Interviewer: The target is a Rieske domain-containing protein from Pseudomonadota; the sequence may be one domain of it.
Target sequence: METAVHSLHFLCRAEEVPANTVRRVDIPGFPALAVFNLDGSFFVTDDRCTHGEASLCEGEIDGDLVECPFHQGTFDIRTGKPTGAPCRIALKTYDVTVEQGGVHIRQPE
Starting binder, a nanobody numbered sequentially: DVQLVESGGGSVQAGGSLRLSCAASGRTSSIRLMAWFRQAPGKEREFVVAISRADGYTSYADSVKGRFTISVDNAKDTVYLQMNSLKPEDTAVYYCAARVKDSPSSRGQNYWGLGTQVTVSS
Every verdict on binding here is read from predicted structures; nothing has been measured. The first trial pairs p.Leu33Phe with p.Ala35Asp. What do the old residues touch, and is the variant predicted to bind the target more tightly than the running best does?

Designer: Both sit in the binder's CDR1. Leu33 packs against the target's Glu58, Pro69 and Phe70, and Ala35 rests on Phe70. The prediction is no, far less tightly, so the start remains the running best. The model finds no reliable pose for the pair, so there are no new contacts to read. A likely reason is Asp35, which puts a negative charge where a small nonpolar side chain met an aromatic ring, but the trial can't separate the two swaps.

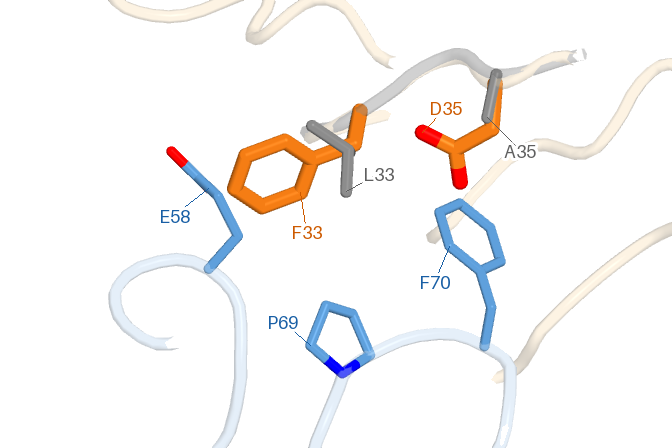
The p.Leu33Phe and p.Ala35Asp variant laid onto the earlier design's pose, with old side chains gray, new ones orange and the target's Glu58, Pro69 and Phe70 blue. Dashes in these pictures mark polar contacts in a single prediction; the text goes by what most predictions agree on, which may be fewer bonds.

Interviewer: Next is p.Ser59Asn, alone. Is its predicted effect on affinity positive, negative or null?

Designer: Ser59 is in CDR2, where it only grazes the target's Glu53 and Ser55. The predicted effect is null, and the running best is unchanged. Asn59 does pick up a hydrogen bond to the backbone of the target's Glu53. One polar contact at a spot that had little contact before may simply be too small a gain to show.

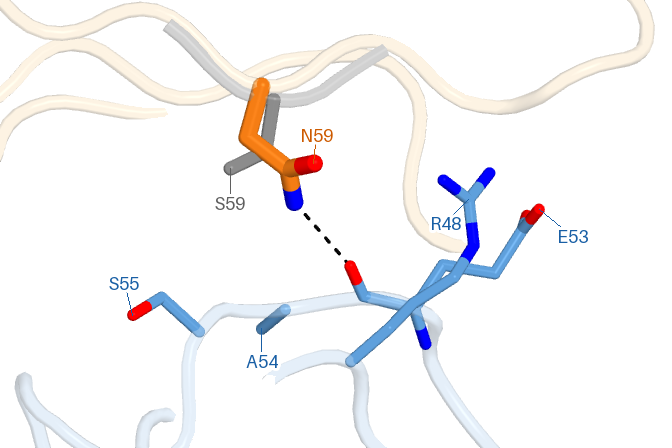
p.Ser59Asn with the target's Arg48, Glu53, Ala54 and Ser55.

Interviewer: The third trial joins p.Ala98Ile and p.Ser106Arg, both in CDR3. What are they predicted to do to binding?

Designer: In the running best, Ala98 lightly touches the target's Phe70, and Ser106 lightly touches its Glu60. Nothing notable is predicted; binding holds steady, and the start stays in place. Ile98 and Arg106 make the same slight contacts as before. Elsewhere, the binder's Arg99 loses its salt bridge with the target's Glu67. The likely reading is that neither new side chain engages the target enough to matter, despite the extra bulk and charge.

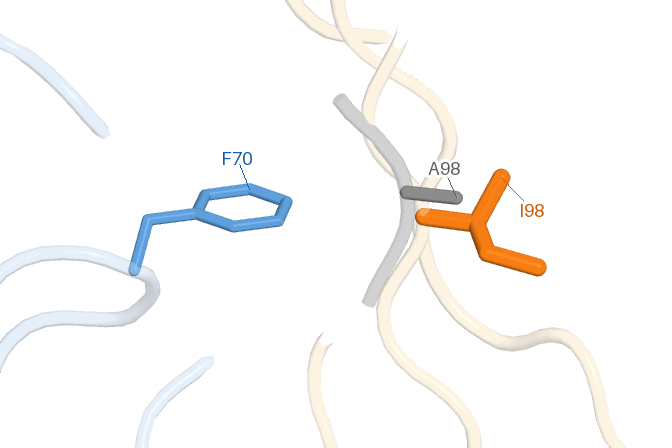
p.Ala98Ile beside the target's Phe70.

Interviewer: Position 106 again, now with the opposite charge: p.Ser106Asp. Real talk, is it predicted to be bad news for binding?

Designer: The old Ser106 still does no more than brush the target's Glu60. It's neutral news by prediction, and the running best stands. Asp106 touches Glu60 just as lightly. Two negative charges close together should repel, so the flat result suggests that this side chain sits too far out to feel much of the target.

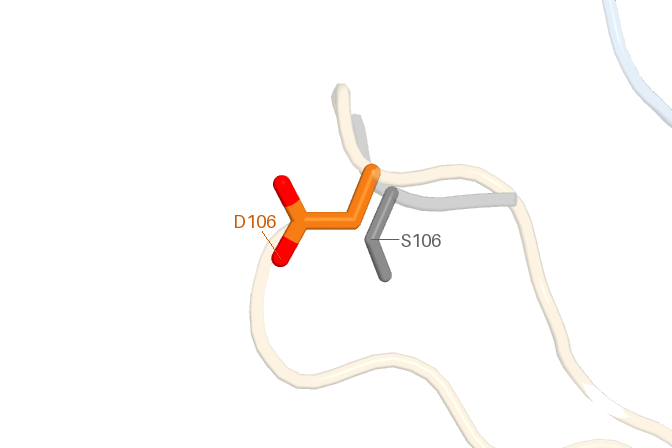
p.Ser106Asp, with no target residue close enough to be drawn.

Interviewer: Now p.Leu33Lys with p.Ala98Trp. Give me a call from the predictions: keep, cut or indifferent?

Designer: Leu33 is the CDR1 residue packed on the target's Glu58, Pro69 and Phe70; Ala98, in CDR3, just touches Phe70. Cut; binding is predicted to worsen by a large margin, and the start is retained. Again the model offers no trustworthy pose, so contacts can't explain the fall. Lys33 brings charge to a greasy patch and Trp98 brings bulk. Either could be at fault, and this trial doesn't say which.

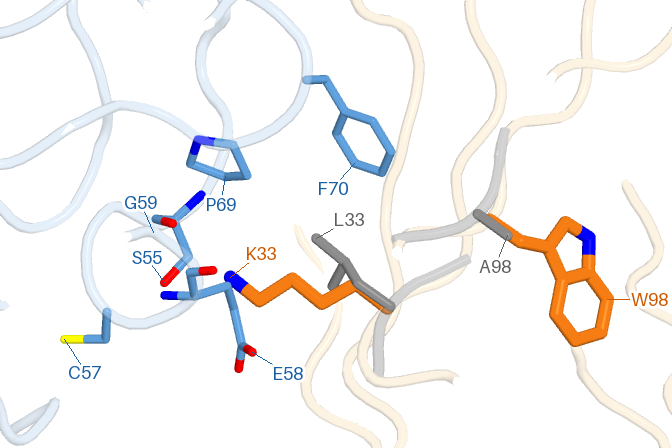
The p.Leu33Lys and p.Ala98Trp variant laid onto the earlier design's pose, with the target's Ser55, Cys57, Glu58, Gly59, Pro69 and Phe70.

Interviewer: Leu33 gets a swap of its own next, p.Leu33Gln. Describe the change in predicted affinity.

Designer: The residue being replaced is the same Leu33, against Glu58, Pro69 and Phe70 of the target. Predicted affinity holds steady, and the running best doesn't move. Gln33 still packs on Glu58 and Phe70 but gives up Pro69. It is polar yet uncharged, and probably keeps enough of the contact to make up for the lost greasy surface.

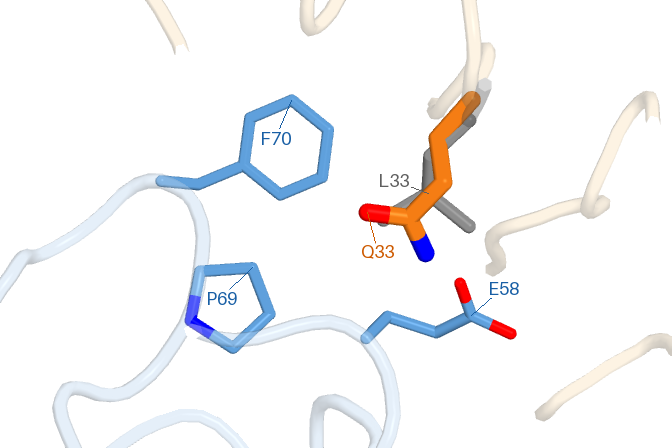
p.Leu33Gln with the target's Glu58, Pro69 and Phe70.

Interviewer: The seventh trial couples p.Ala35Asn in CDR1 with p.Arg107Lys in CDR3. Is this variant predicted to bind the target more tightly than the running best does?

Designer: Ala35 rests on the target's Phe70. Arg107 packs on Glu60 and forms a salt bridge with Glu67. The prediction is no, less tightly, so the pair is dropped. Asn35 still packs on Phe70, while Lys107 keeps Glu60 but loses the Glu67 salt bridge. The binder's Arg32 and Arg99 gain polar contacts around Glu58 and Pro69, yet Phe47 and Asp62 lose some of theirs around Glu53 and Ala54. The lost charge pairing may contribute, but the swaps can't be told apart.

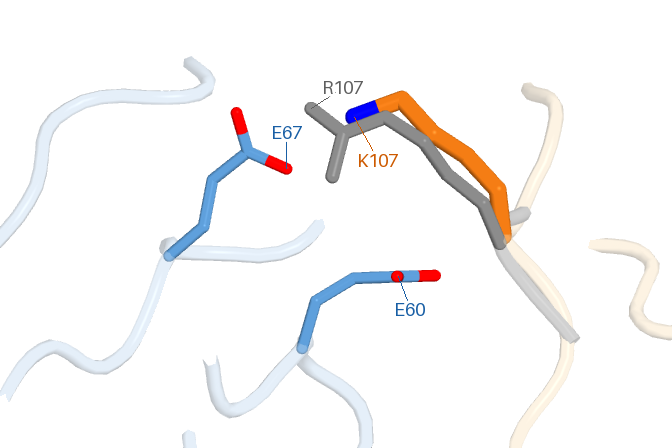
p.Arg107Lys with the target's Glu60 and Glu67.

Interviewer: Two aromatics now: p.Leu33Phe with p.Ser59Phe. Is the predicted effect on affinity positive, negative or null?

Designer: Leu33 holds its place on the target's Glu58, Pro69 and Phe70, and Ser59 grazes Glu53 and Ser55. The effect is predicted to be negative, and the start carries on. Phe33 keeps all three of the old contacts, and Phe59 now packs on Ala54 and Ser55. Meanwhile the binder's Phe37 loses the target's His71, and Arg99 loses Glu67. Perhaps the added bulk shifts the fit, though neither swap can be blamed alone.

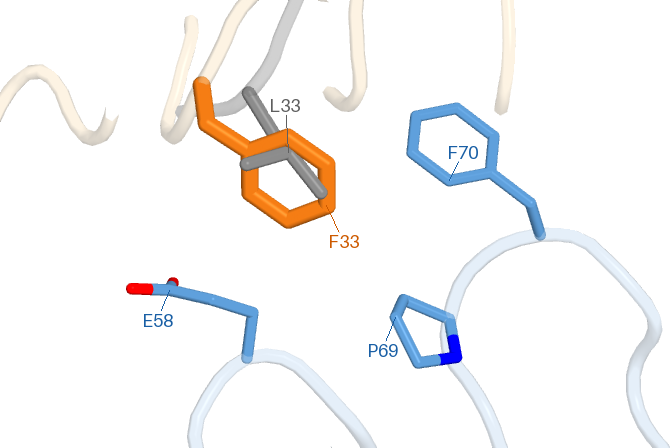
p.Leu33Phe with the target's Glu58, Pro69 and Phe70.

Interviewer: What is p.Ala97Val predicted to do to binding?

Designer: Ala97 is a CDR3 residue resting on the target's Phe70. Nothing notable is predicted; binding holds steady, with no change of running best. Val97 still packs on Phe70. Around it, Arg99 and Asn110 of the binder gain hydrogen bonds to the target's backbone at Glu58 and Pro69, while Arg99 and Trp112 lose their packing on Phe70. Those gains and losses plausibly cancel.

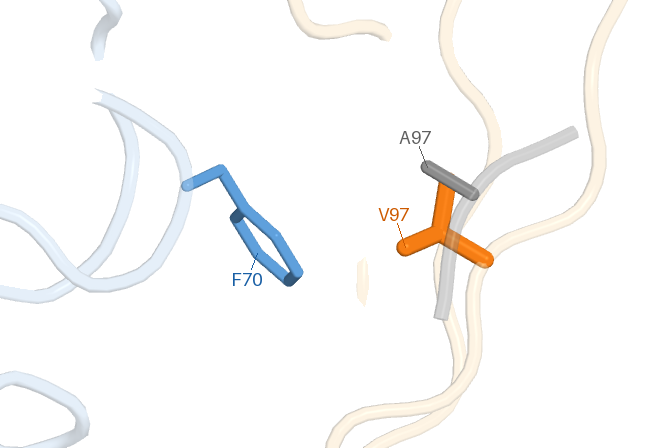
p.Ala97Val beside the target's Phe70.

Interviewer: Trial ten combines p.Lys101Glu and p.Asn110His, both in CDR3. Is that predicted to be bad news for binding?

Designer: Lys101 only skims the target's Gly59 and Glu60. Asn110 packs on Phe70 and hydrogen-bonds to its backbone. No, good news: binding is predicted to rise plainly, and both swaps carry forward into a new running best. His110 keeps the Phe70 contacts and adds packing and a hydrogen bond to the target's His71. Glu101 has no steady contact. The larger aromatic ring at 110 is the likelier source of the gain, but no trial isolates it. The gain also comes despite the loss of Arg99's salt bridge with Glu67.

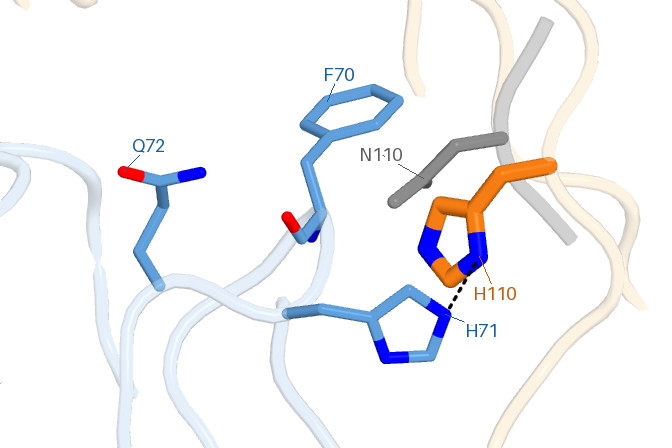
p.Asn110His with the target's Phe70, His71 and Gln72.

Interviewer: On that new background comes p.Tyr57Val. Going by the predictions: keep, cut or indifferent?

Designer: Tyr57, in CDR2, packs on the target's Arg24. Cut; binding is predicted to worsen greatly, and the running best keeps its tyrosine. Val57 hardly reaches Arg24, and the neighbouring Asp55 of the binder loses its salt bridge with that same arginine. Valine is smaller and has no ring, so it probably can't cover Arg24 as tyrosine does.

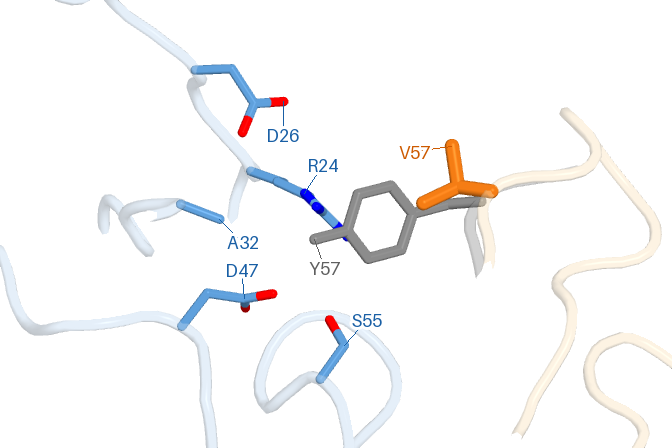
p.Tyr57Val with the target's Arg24, Asp26, Ala32, Asp47 and Ser55.

Interviewer: And p.Tyr57Thr? Describe the change in predicted affinity.

Designer: The same Tyr57 packing on the target's Arg24 is at stake. Predicted affinity falls sharply, so this one isn't kept either. Thr57 still packs on Arg24, but Asp55's salt bridge with it is gone again. Threonine has a hydroxyl, as tyrosine does, so polarity alone seems not to be enough; the missing aromatic bulk is the likelier cause.

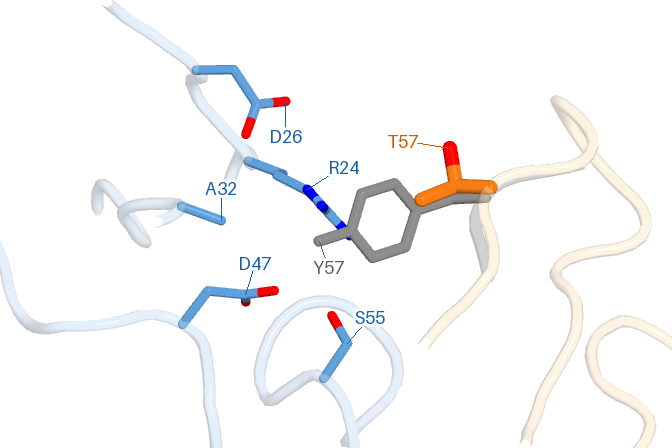
p.Tyr57Thr with the target's Arg24, Asp26, Ala32, Asp47 and Ser55.

Interviewer: Then Asp55 itself, as p.Asp55Tyr. Is the variant predicted to bind more tightly than the running best?

Designer: Asp55, in CDR2, forms the salt bridge with the target's Arg24, but it also sits near Glu58, a like charge. The prediction is no, less tightly, and Asp55 stays. Tyr55 merely brushes Glu58 and has no contact with Arg24. Removing the clash of charges with Glu58 apparently doesn't repay the loss of the attraction to Arg24.

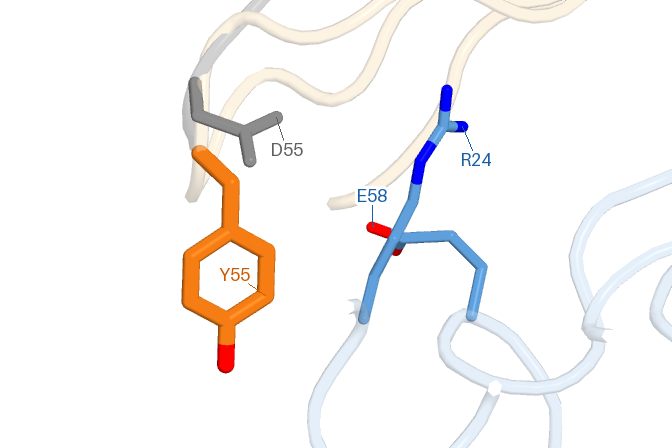
p.Asp55Tyr with the target's Arg24 and Glu58.

Interviewer: Back to CDR3 for p.Ser105His. Is the predicted effect positive, negative or null?

Designer: Ser105 makes no steady contact with the target. The predicted effect is positive, a plain gain, and His105 joins the running best. The new histidine has no steady contact either. The one listed change is at the binder's Arg99, which gains a hydrogen bond to the backbone of the target's Glu58. That may help, but the contacts don't show how His105 would bring it about.

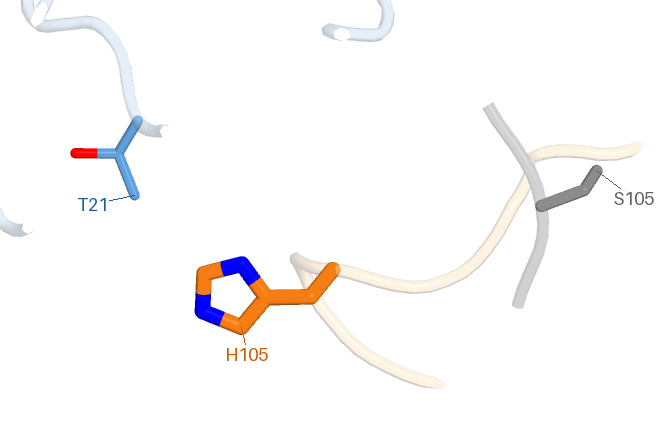
p.Ser105His, with the old binder laid onto the new pose, near the target's Thr21.

Interviewer: Position 57 once more, with p.Tyr57Arg. What is it predicted to do to binding?

Designer: Tyr57 is still the residue lying on the target's Arg24. The swap is predicted to weaken binding badly, and it is discarded. Arg57 packs on Arg24 and gains a salt bridge with the target's Asp26, but it also sets one positive charge close to another. That repulsion, along with the lost ring, probably outweighs the new salt bridge.

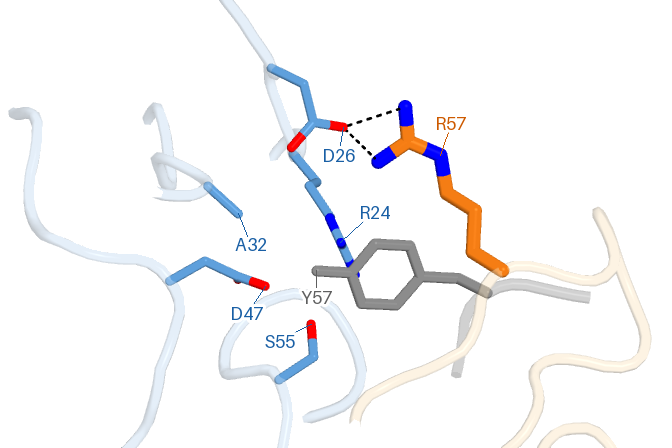
p.Tyr57Arg with the target's Arg24, Asp26, Ala32, Asp47 and Ser55.

Interviewer: Now two CDR2 swaps together, p.Ser52Tyr and p.Tyr57Phe. Real talk, is bad news predicted for binding?

Designer: Ser52 hydrogen-bonds to the target's Glu58, and Tyr57 packs on Arg24. Yes, binding is predicted to suffer heavily, so neither is adopted. Tyr52 packs on Ser55 and Glu58 and hydrogen-bonds to Ser55's backbone, but the bond to Glu58 is gone. Phe57 still packs on Arg24. The contacts don't settle the cause: a bulkier residue at 52 and a missing hydroxyl at 57 are both candidates.

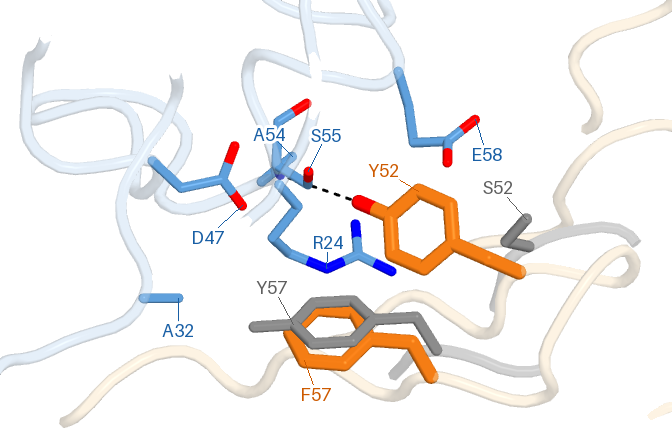
p.Ser52Tyr and p.Tyr57Phe with the target's Arg24, Ala32, Asp47, Ala54, Ser55 and Glu58.

Interviewer: p.Ala98Trp returns, this time alone. By the predictions, keep, cut or indifferent?

Designer: Ala98 has just a light touch on the target's Phe70. Cut; binding is predicted to worsen by a wide margin, and alanine stays. Trp98 touches Phe70 no more firmly than before, and the binder's Arg107 loses its salt bridge with Glu60. The large ring probably doesn't fit here and disturbs its surroundings. That makes Trp98 a credible culprit in the earlier pairing with Lys33, without clearing the lysine.

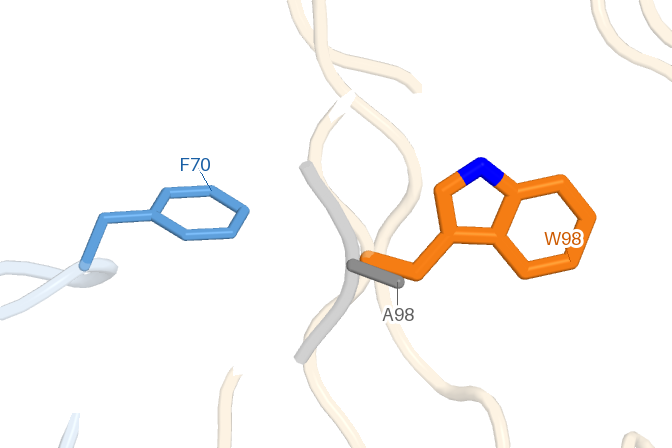
p.Ala98Trp beside the target's Phe70.

Interviewer: And p.Arg99His, also in CDR3? Describe the change in predicted affinity.

Designer: Arg99 now hydrogen-bonds to the backbone of the target's Glu58 and packs on Phe70. Predicted affinity falls, and the arginine is retained. His99 packs on Glu60 and Phe70 and hydrogen-bonds to Glu60, but the link to Glu58 is lost, and so is His110's hydrogen bond to the backbone of Phe70. The shorter side chain probably can't replace what arginine reaches.

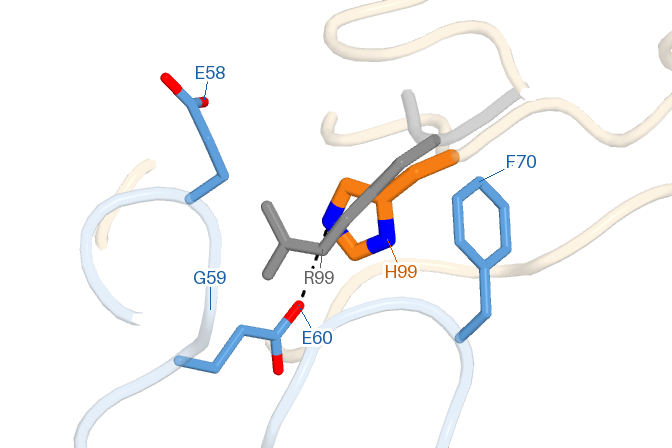
p.Arg99His with the target's Glu58, Gly59, Glu60 and Phe70.

Interviewer: So which design finishes as the overall best?

Designer: The start plus p.Lys101Glu, p.Asn110His and p.Ser105His. It is predicted to bind far better than the start, with moderate confidence in its modelled interface.
Final sequence: DVQLVESGGGSVQAGGSLRLSCAASGRTSSIRLMAWFRQAPGKEREFVVAISRADGYTSYADSVKGRFTISVDNAKDTVYLQMNSLKPEDTAVYYCAARVEDSPHSRGQHYWGLGTQVTVSS

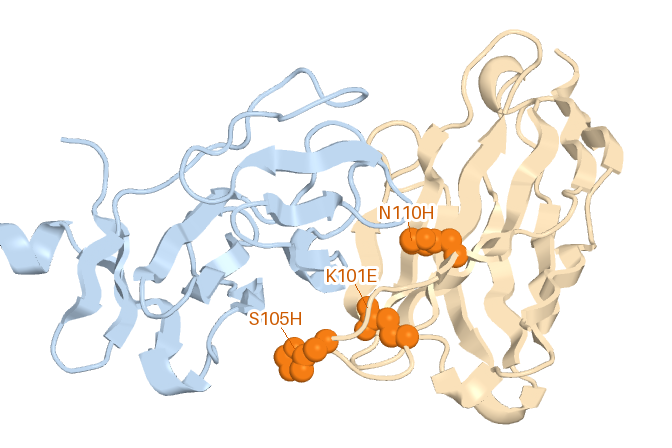
The whole final complex, with the target pale blue, the binder pale orange and the side chains that differ from the start as orange spheres.

Interviewer: What does this target want from a binder?

Designer: The predictions favor three things. The first is a firm hold on the target's Arg24: an aromatic tyrosine at 57 beside a negative Asp55. Valine, threonine and arginine at 57 each carry a large predicted cost; phenylalanine was tried only alongside Tyr52, so it remains unresolved.

The second is a close fit around the target's Phe70. In the predictions, position 97 accepts alanine or valine, and 33 accepts leucine or glutamine. Position 98 should avoid tryptophan. A charge at 33 or 35 looks risky, but was tried only in failed pairs. His110 suits the Phe70 and His71 edge, though it arrived with Glu101 and shares the credit.

The third is polar contact with the Glu58 to Glu60 stretch. Arg99 is favored over histidine, and Ser52 and Arg107 are sensible to keep, though their replacements were tested only in pairs. Arg99's salt bridge with Glu67 seems dispensable, since predicted binding held or improved in several trials without it.

At the rim, 59 tolerates asparagine and 106 tolerates aspartate, so little is expected from either. His105 is predicted to help, for reasons the contacts leave open. Phe37, Phe47, Asp62 and Trp112 also touch the target in the model, but no trial changed them, so their importance is untested.